Client: What is the target, and where is its site?

Consultant: It is a peptidyl-prolyl cis-trans isomerase from Planctomycetota, possibly a single domain. The site combines aromatic side chains with loops bearing charged residues. All structures and binding outcomes here are computed predictions, not measurements.

Client: The target sequence is: MNLGLNASRRHLLSLSCLATALLYCTGCSQLMPGPPAPAADADPEFTTTDSGLKYRILRQSDGVKPKPGQHVKVDYEGRLDDGTLFDSSYQKGTSAIFSLDDVVAGWTEGLRYVGEGGMIELEIPSELGYGAAGKPPTIPRDATLHFTVELIRVFPHPR

The starting nanobody, our first baseline, is: QVQLQESGGGLVQAGGSLRLSCAASERTFSTLDMGWFRQGPGKEREFAAAISWSGGSTYYADSVKGRFTISRDNDKNTVYLQMNSLKPDDTAVYYCAANDHPAVVRLRSRESYNYWGQGTQVTVSS

Numbering runs sequentially along each chain, with no antibody scheme. Binder S54 in CDR2 grazes target A133, and binder R108 in CDR3 rests against target D102. How would you rate S54L/R108L?

Consultant: Neutral, by prediction, so the baseline stays. The pose shifts: L54 meets target L85, F86, D87 and Q91, while L108 has no lasting contact and binder D33 loses its salt bridge to target K135. Gains and losses may cancel.

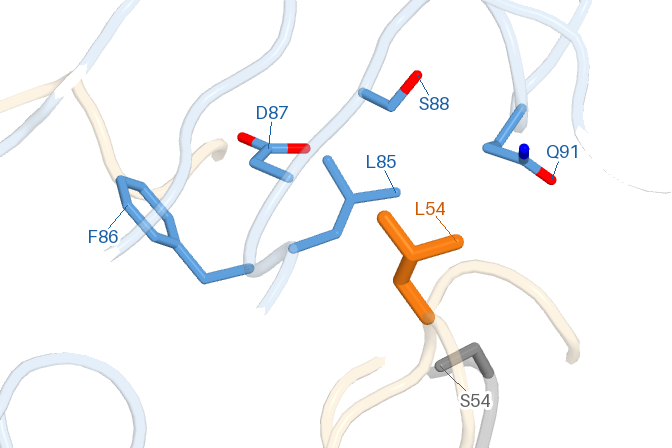
S54L near target L85, F86, D87 and Q91, with the old binder laid onto the new pose, the old side chain gray, the new orange and the target blue. Only one of the repeated predictions is pictured each time, with dashes for its possible hydrogen bonds; the description keeps to bonds found in a majority of the models.

Client: Binder T31 in CDR1 touches target P136. Binder P102 in CDR3 lies against target D87 and I139, its backbone hydrogen-bonding to Y130. Does T31L/P102N reduce binding?

Consultant: Yes, predicted binding falls. No reliable pose emerges, so contacts cannot explain it, though polar asparagine may suit that partly greasy spot poorly.

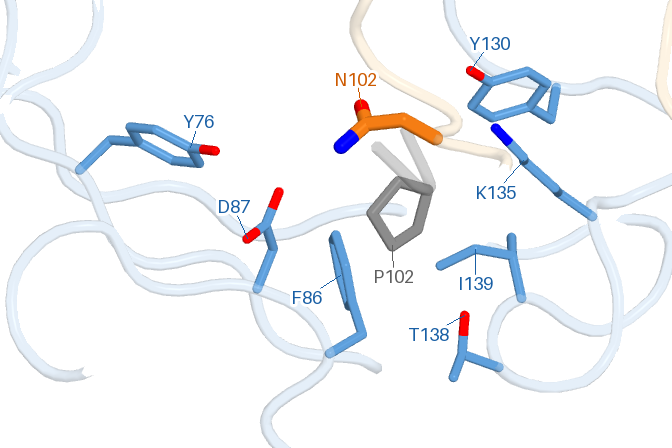
P102N, laid onto the earlier pose, near target F86, D87, Y130 and I139.

Client: Beside that proline, binder A103 touches target F86 and I139. Classify the effect of P102M/A103V.

Consultant: Greatly increased predicted binding, making this the baseline. M102 lies along target F86, D87, K135 and T138. Binder V103 enters the pocket of target F98, V103, W107 and F147 and pairs backbones with target V104, a role previously held by binder V104. The loop apparently seats better shifted by a residue, though neither mutation can be credited alone.

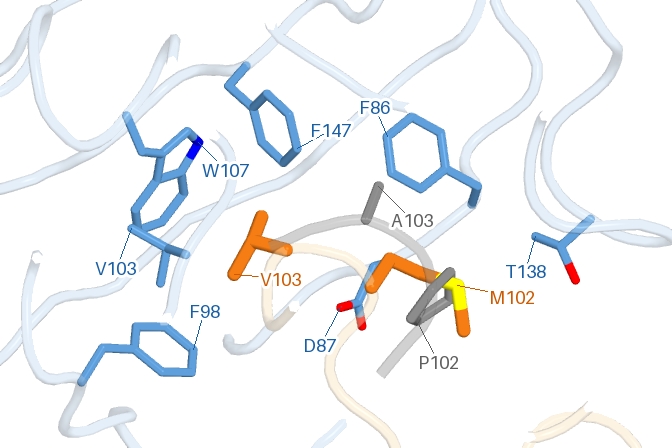
P102M/A103V among target F86, D87, F98, W107 and F147.

Client: Binder H101 hydrogen-bonds to target Y76 and K92, next to the newly placed M102. Say we engineer H101L/M102F. Gain, loss or no real change?

Consultant: A large predicted loss, with no dependable pose. Leucine cannot make histidine's side-chain hydrogen bonds, and phenylalanine may be too rigid to replace methionine.

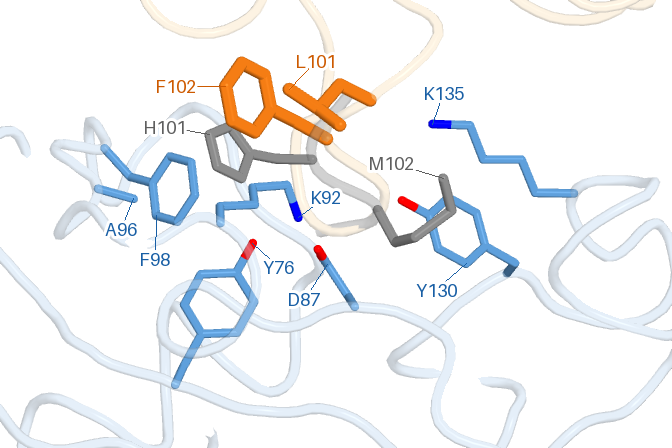
H101L/M102F near target Y76, D87, K92 and F98.

Client: Binder T31 now skims target K135, P137 and T138, while binder D100 forms a salt bridge with target K92. Rate T31R/D100F.

Consultant: Very harmful, the prediction says, and the placement is uncertain. Removing an acid and adding a base near target lysines is plausibly unfavorable.

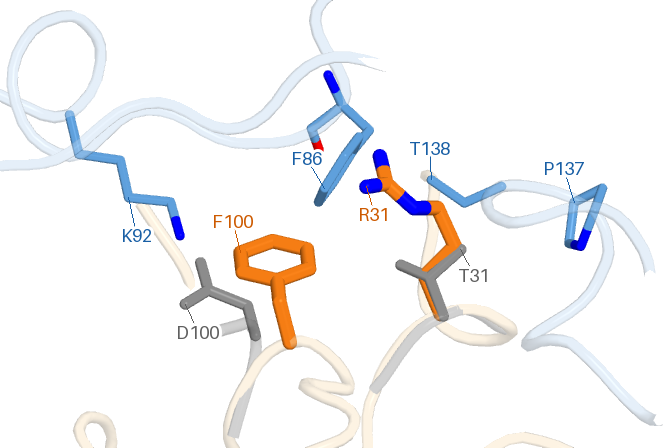
T31R/D100F, laid onto the earlier pose, near target F86, K92, P137 and T138.

Client: Binder V103 fills the pocket, and binder V104 touches target F98, its backbone bonding to Y130. Does V103H/V104Q reduce binding?

Consultant: Yes, sharply in the prediction, and no clear pose remains. Burying polar groups among aromatic rings is probably costly.

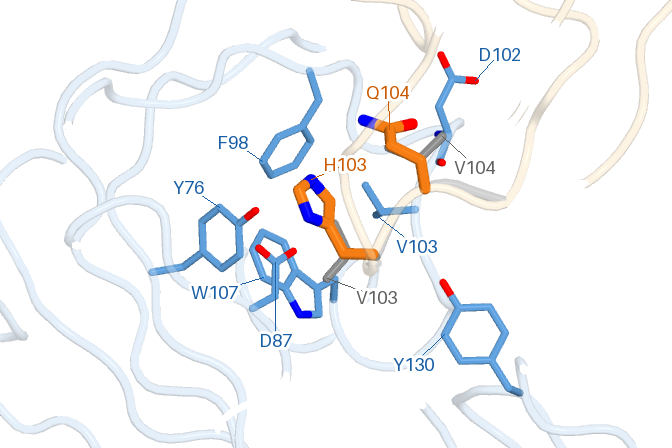
V103H/V104Q near target Y76, F98, W107 and Y130.

Client: Take binder T31, at the interface's edge, and binder V103, in the pocket. How do you classify T31V/V103A?

Consultant: Predicted binding is greatly decreased, without a trustworthy pose. Alanine probably underfills the pocket, although T31V may contribute.

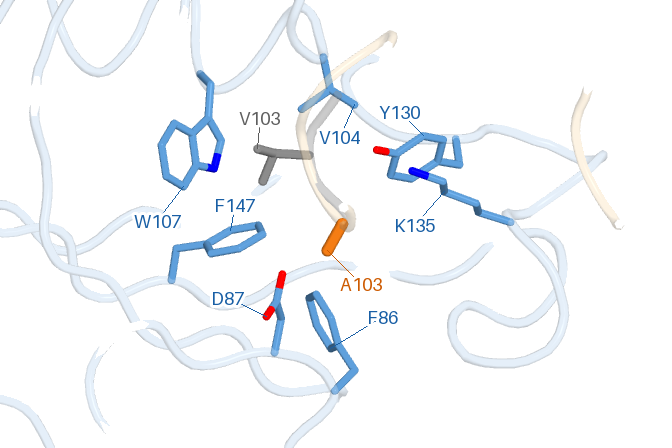
V103A near target F86, V104, W107 and F147.

Client: Binder D100 pairs with target K92, and binder E111 touches target H71, near the like charge of D102. Say we make D100Y/E111D: gain, loss or neither?

Consultant: A large loss is predicted. The pose moves, and D111 hydrogen-bonds to target H71. Y100 merely leans on target K92, which also loses its bond to binder H101. That lysine seems to need polar partners.

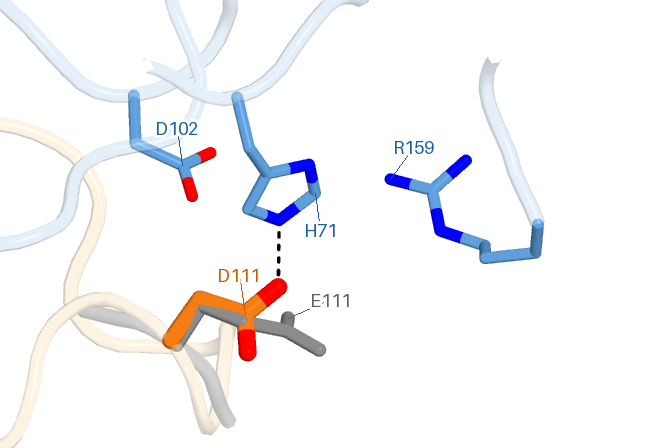
E111D near target H71, D102 and R159.

Client: Next to binder E111 and its contact with target H71, binder S112 hydrogen-bonds to target D102. Your rating for E111T/S112W?

Consultant: Strongly harmful, by prediction. No convincing pose is found to explain it, but tryptophan may be too bulky here.

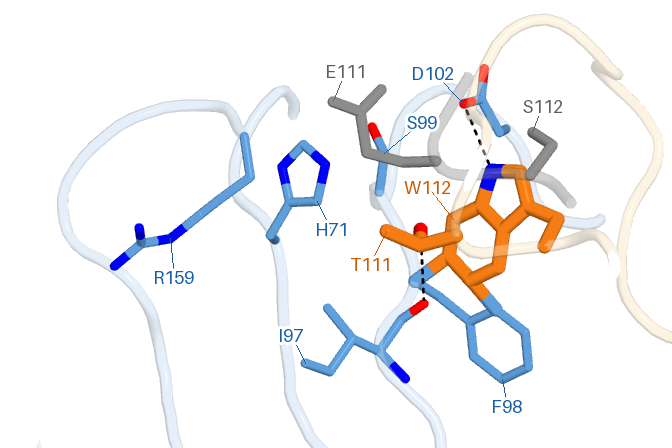
E111T/S112W near target H71, I97, F98 and D102.

Client: Binder D33 in CDR1 forms a salt bridge with target K135, and binder V103 occupies the pocket. Does D33P/V103L reduce binding?

Consultant: Yes, modelled binding drops steeply. L103 keeps the pocket contacts and adds target Y76, but P33 holds onto nothing. The lost bridge, a proline-distorted backbone or pocket crowding could each be responsible.

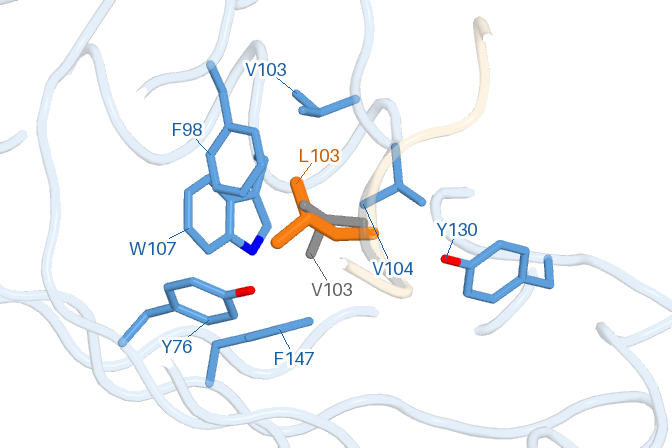
V103L among target Y76, F98, W107 and F147.

Client: Binder W53 in CDR2 lies against target K135 and P136, and binder S112 bonds to target D102. Classify W53D/S112A.

Consultant: Increased, according to the prediction, and it becomes the baseline. D53 forms a salt bridge with target K135, while A112 only brushes target D102. The charge pair may help, but so might shedding tryptophan's bulk or the serine hydroxyl.

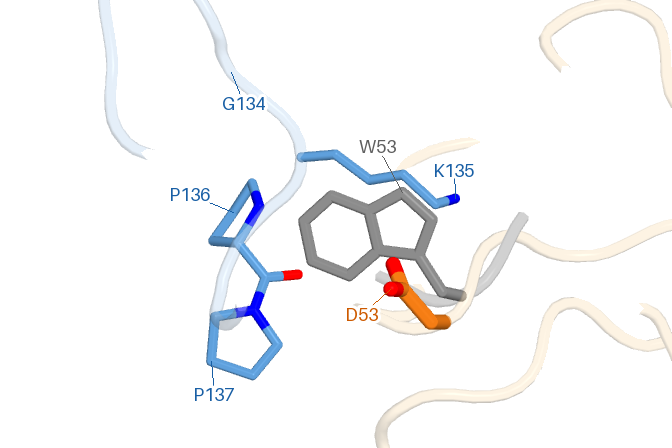
W53D beside target G134, K135, P136 and P137.

Client: Binder H101 bonds to target Y76 and K92, and binder S109 to target D102. Suppose we introduce H101F/S109Y. Gain, loss or no change?

Consultant: A heavy predicted loss. F101 nestles against target Y76, K92, A96 and F98, and Y109 against target D102, but their predecessors' hydrogen bonds are gone. Packing seems a poor substitute.

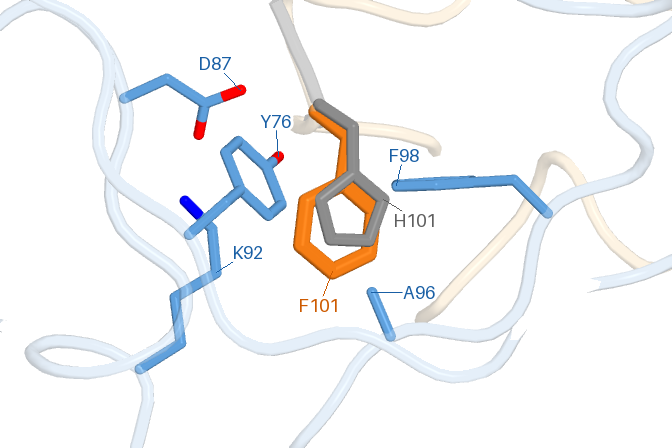
H101F near target Y76, K92, A96 and F98.

Client: Binder S109 bonds to target D102, and binder E111 sits near that same acid, touching target H71. Rate S109Y/E111R.

Consultant: Harmful, as modelled. R111 gains a salt bridge with target D102 and touches S99, but Y109 hardly reaches the acid. Both variants carrying S109Y fare worse, which suggests the serine matters without proving it.

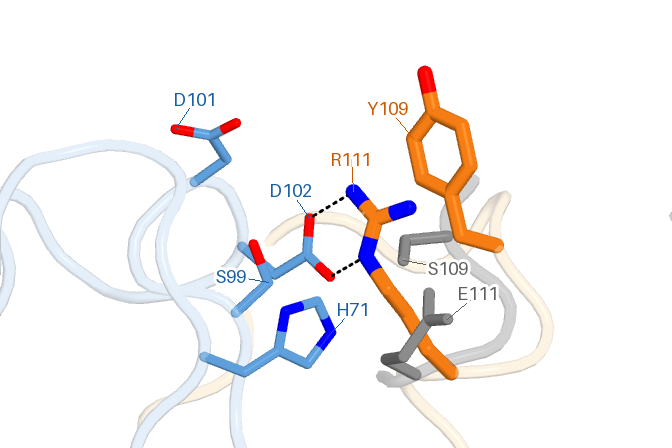
S109Y/E111R near target H71, S99, D101 and D102.

Client: Binder D33 pairs with target K135, and binder M102 spans target F86, D87, K135 and T138. Does D33A/M102L reduce binding?

Consultant: Yes, a reduction is expected. L102 keeps most of methionine's contacts, but A33 makes no stable one, and binder D53 also lets go of target K135. Leaving that lysine unpaired is a likely cause.

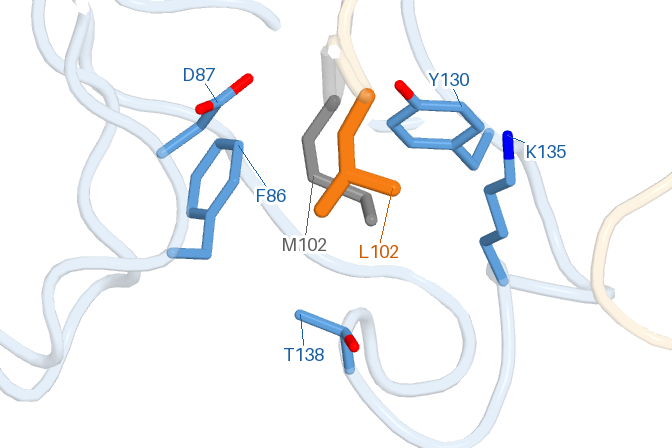
M102L near target F86, D87, K135 and T138.

Client: Binder D53 has its salt bridge to target K135, while binder L107 in CDR3 makes no persistent contact. Classify D53S/L107G.

Consultant: Predicted binding is increased, so this becomes the baseline. S53 only grazes target K135, so that bridge appears dispensable. G107 stays off the target, but binder R108 gains a salt bridge with target D102. Glycine may let the loop settle, though its effect is not isolated.

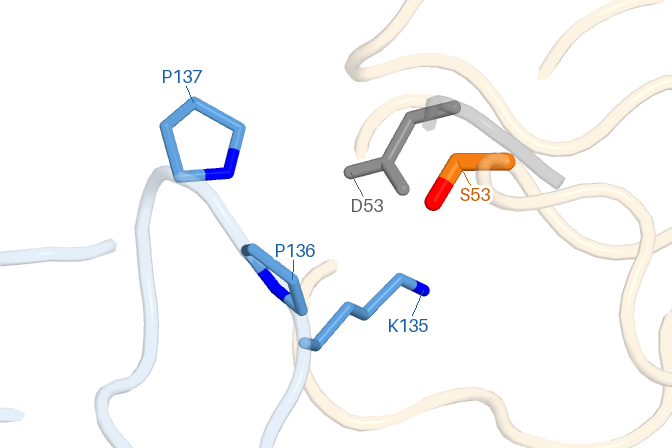
D53S beside target K135, P136 and P137.

Client: Binder D33 still pairs with target K135, and binder R108 with target D102, also bonding to the backbone of D101. Say we engineer D33N/R108V. Gain, loss or no real change?

Consultant: No real change is predicted, so the baseline stands. N33 hydrogen-bonds to target K135, and the backbones of binder G107, V108 and S109 bond to target D102. These hydrogen bonds may compensate for the lost salt bridges.

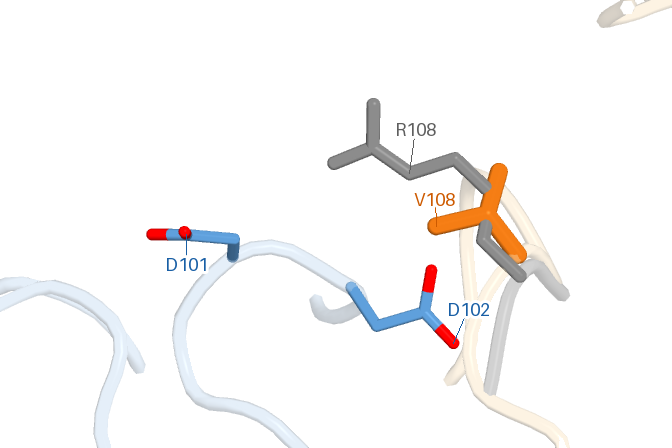
R108V beside target D101 and D102.

Client: Which design is best overall?

Consultant: The one carrying W53S/P102M/A103V/L107G/S112A, with a confidently modelled interface and far better predicted binding than the start. Its sequence is: QVQLQESGGGLVQAGGSLRLSCAASERTFSTLDMGWFRQGPGKEREFAAAISSSGGSTYYADSVKGRFTISRDNDKNTVYLQMNSLKPDDTAVYYCAANDHMVVVRGRSREAYNYWGQGTQVTVSS

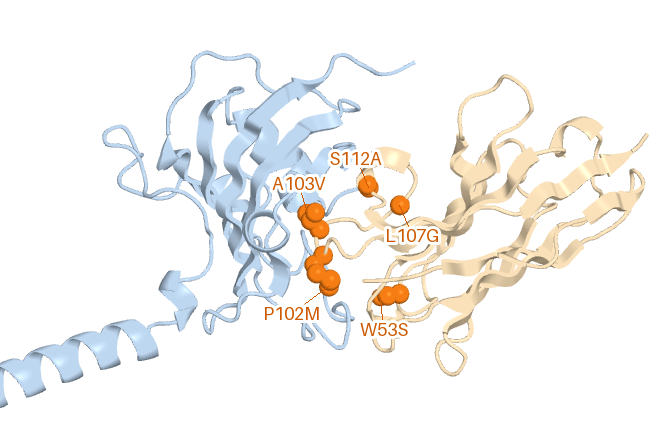
The final complex, with the target pale blue, the binder pale orange and side chains that differ from the start as orange spheres.

Client: What does this target want from a binder?

Consultant: The predictions favor an interface carried by CDR3. At its center are a flexible hydrophobic methionine at binder 102 and valine at 103, filling the pocket of target F98, V103, W107 and F147. Binder V104 and V105 add packing and backbone hydrogen bonds.

Around that core they favor polar partners: binder D100 for target K92, binder H101 for target Y76 and K92, binder S109 for target D102, and aspartate or asparagine at binder 33 for target K135. Small residues suit binder 53, 107 and 112, while 108 seems tolerant.

They disfavor polar or undersized residues in the pocket, aromatic replacements at binder 100 to 102, 109 and 112, and leaving either target lysine without a partner. Since the mutations come in pairs, each single-position preference remains an inference.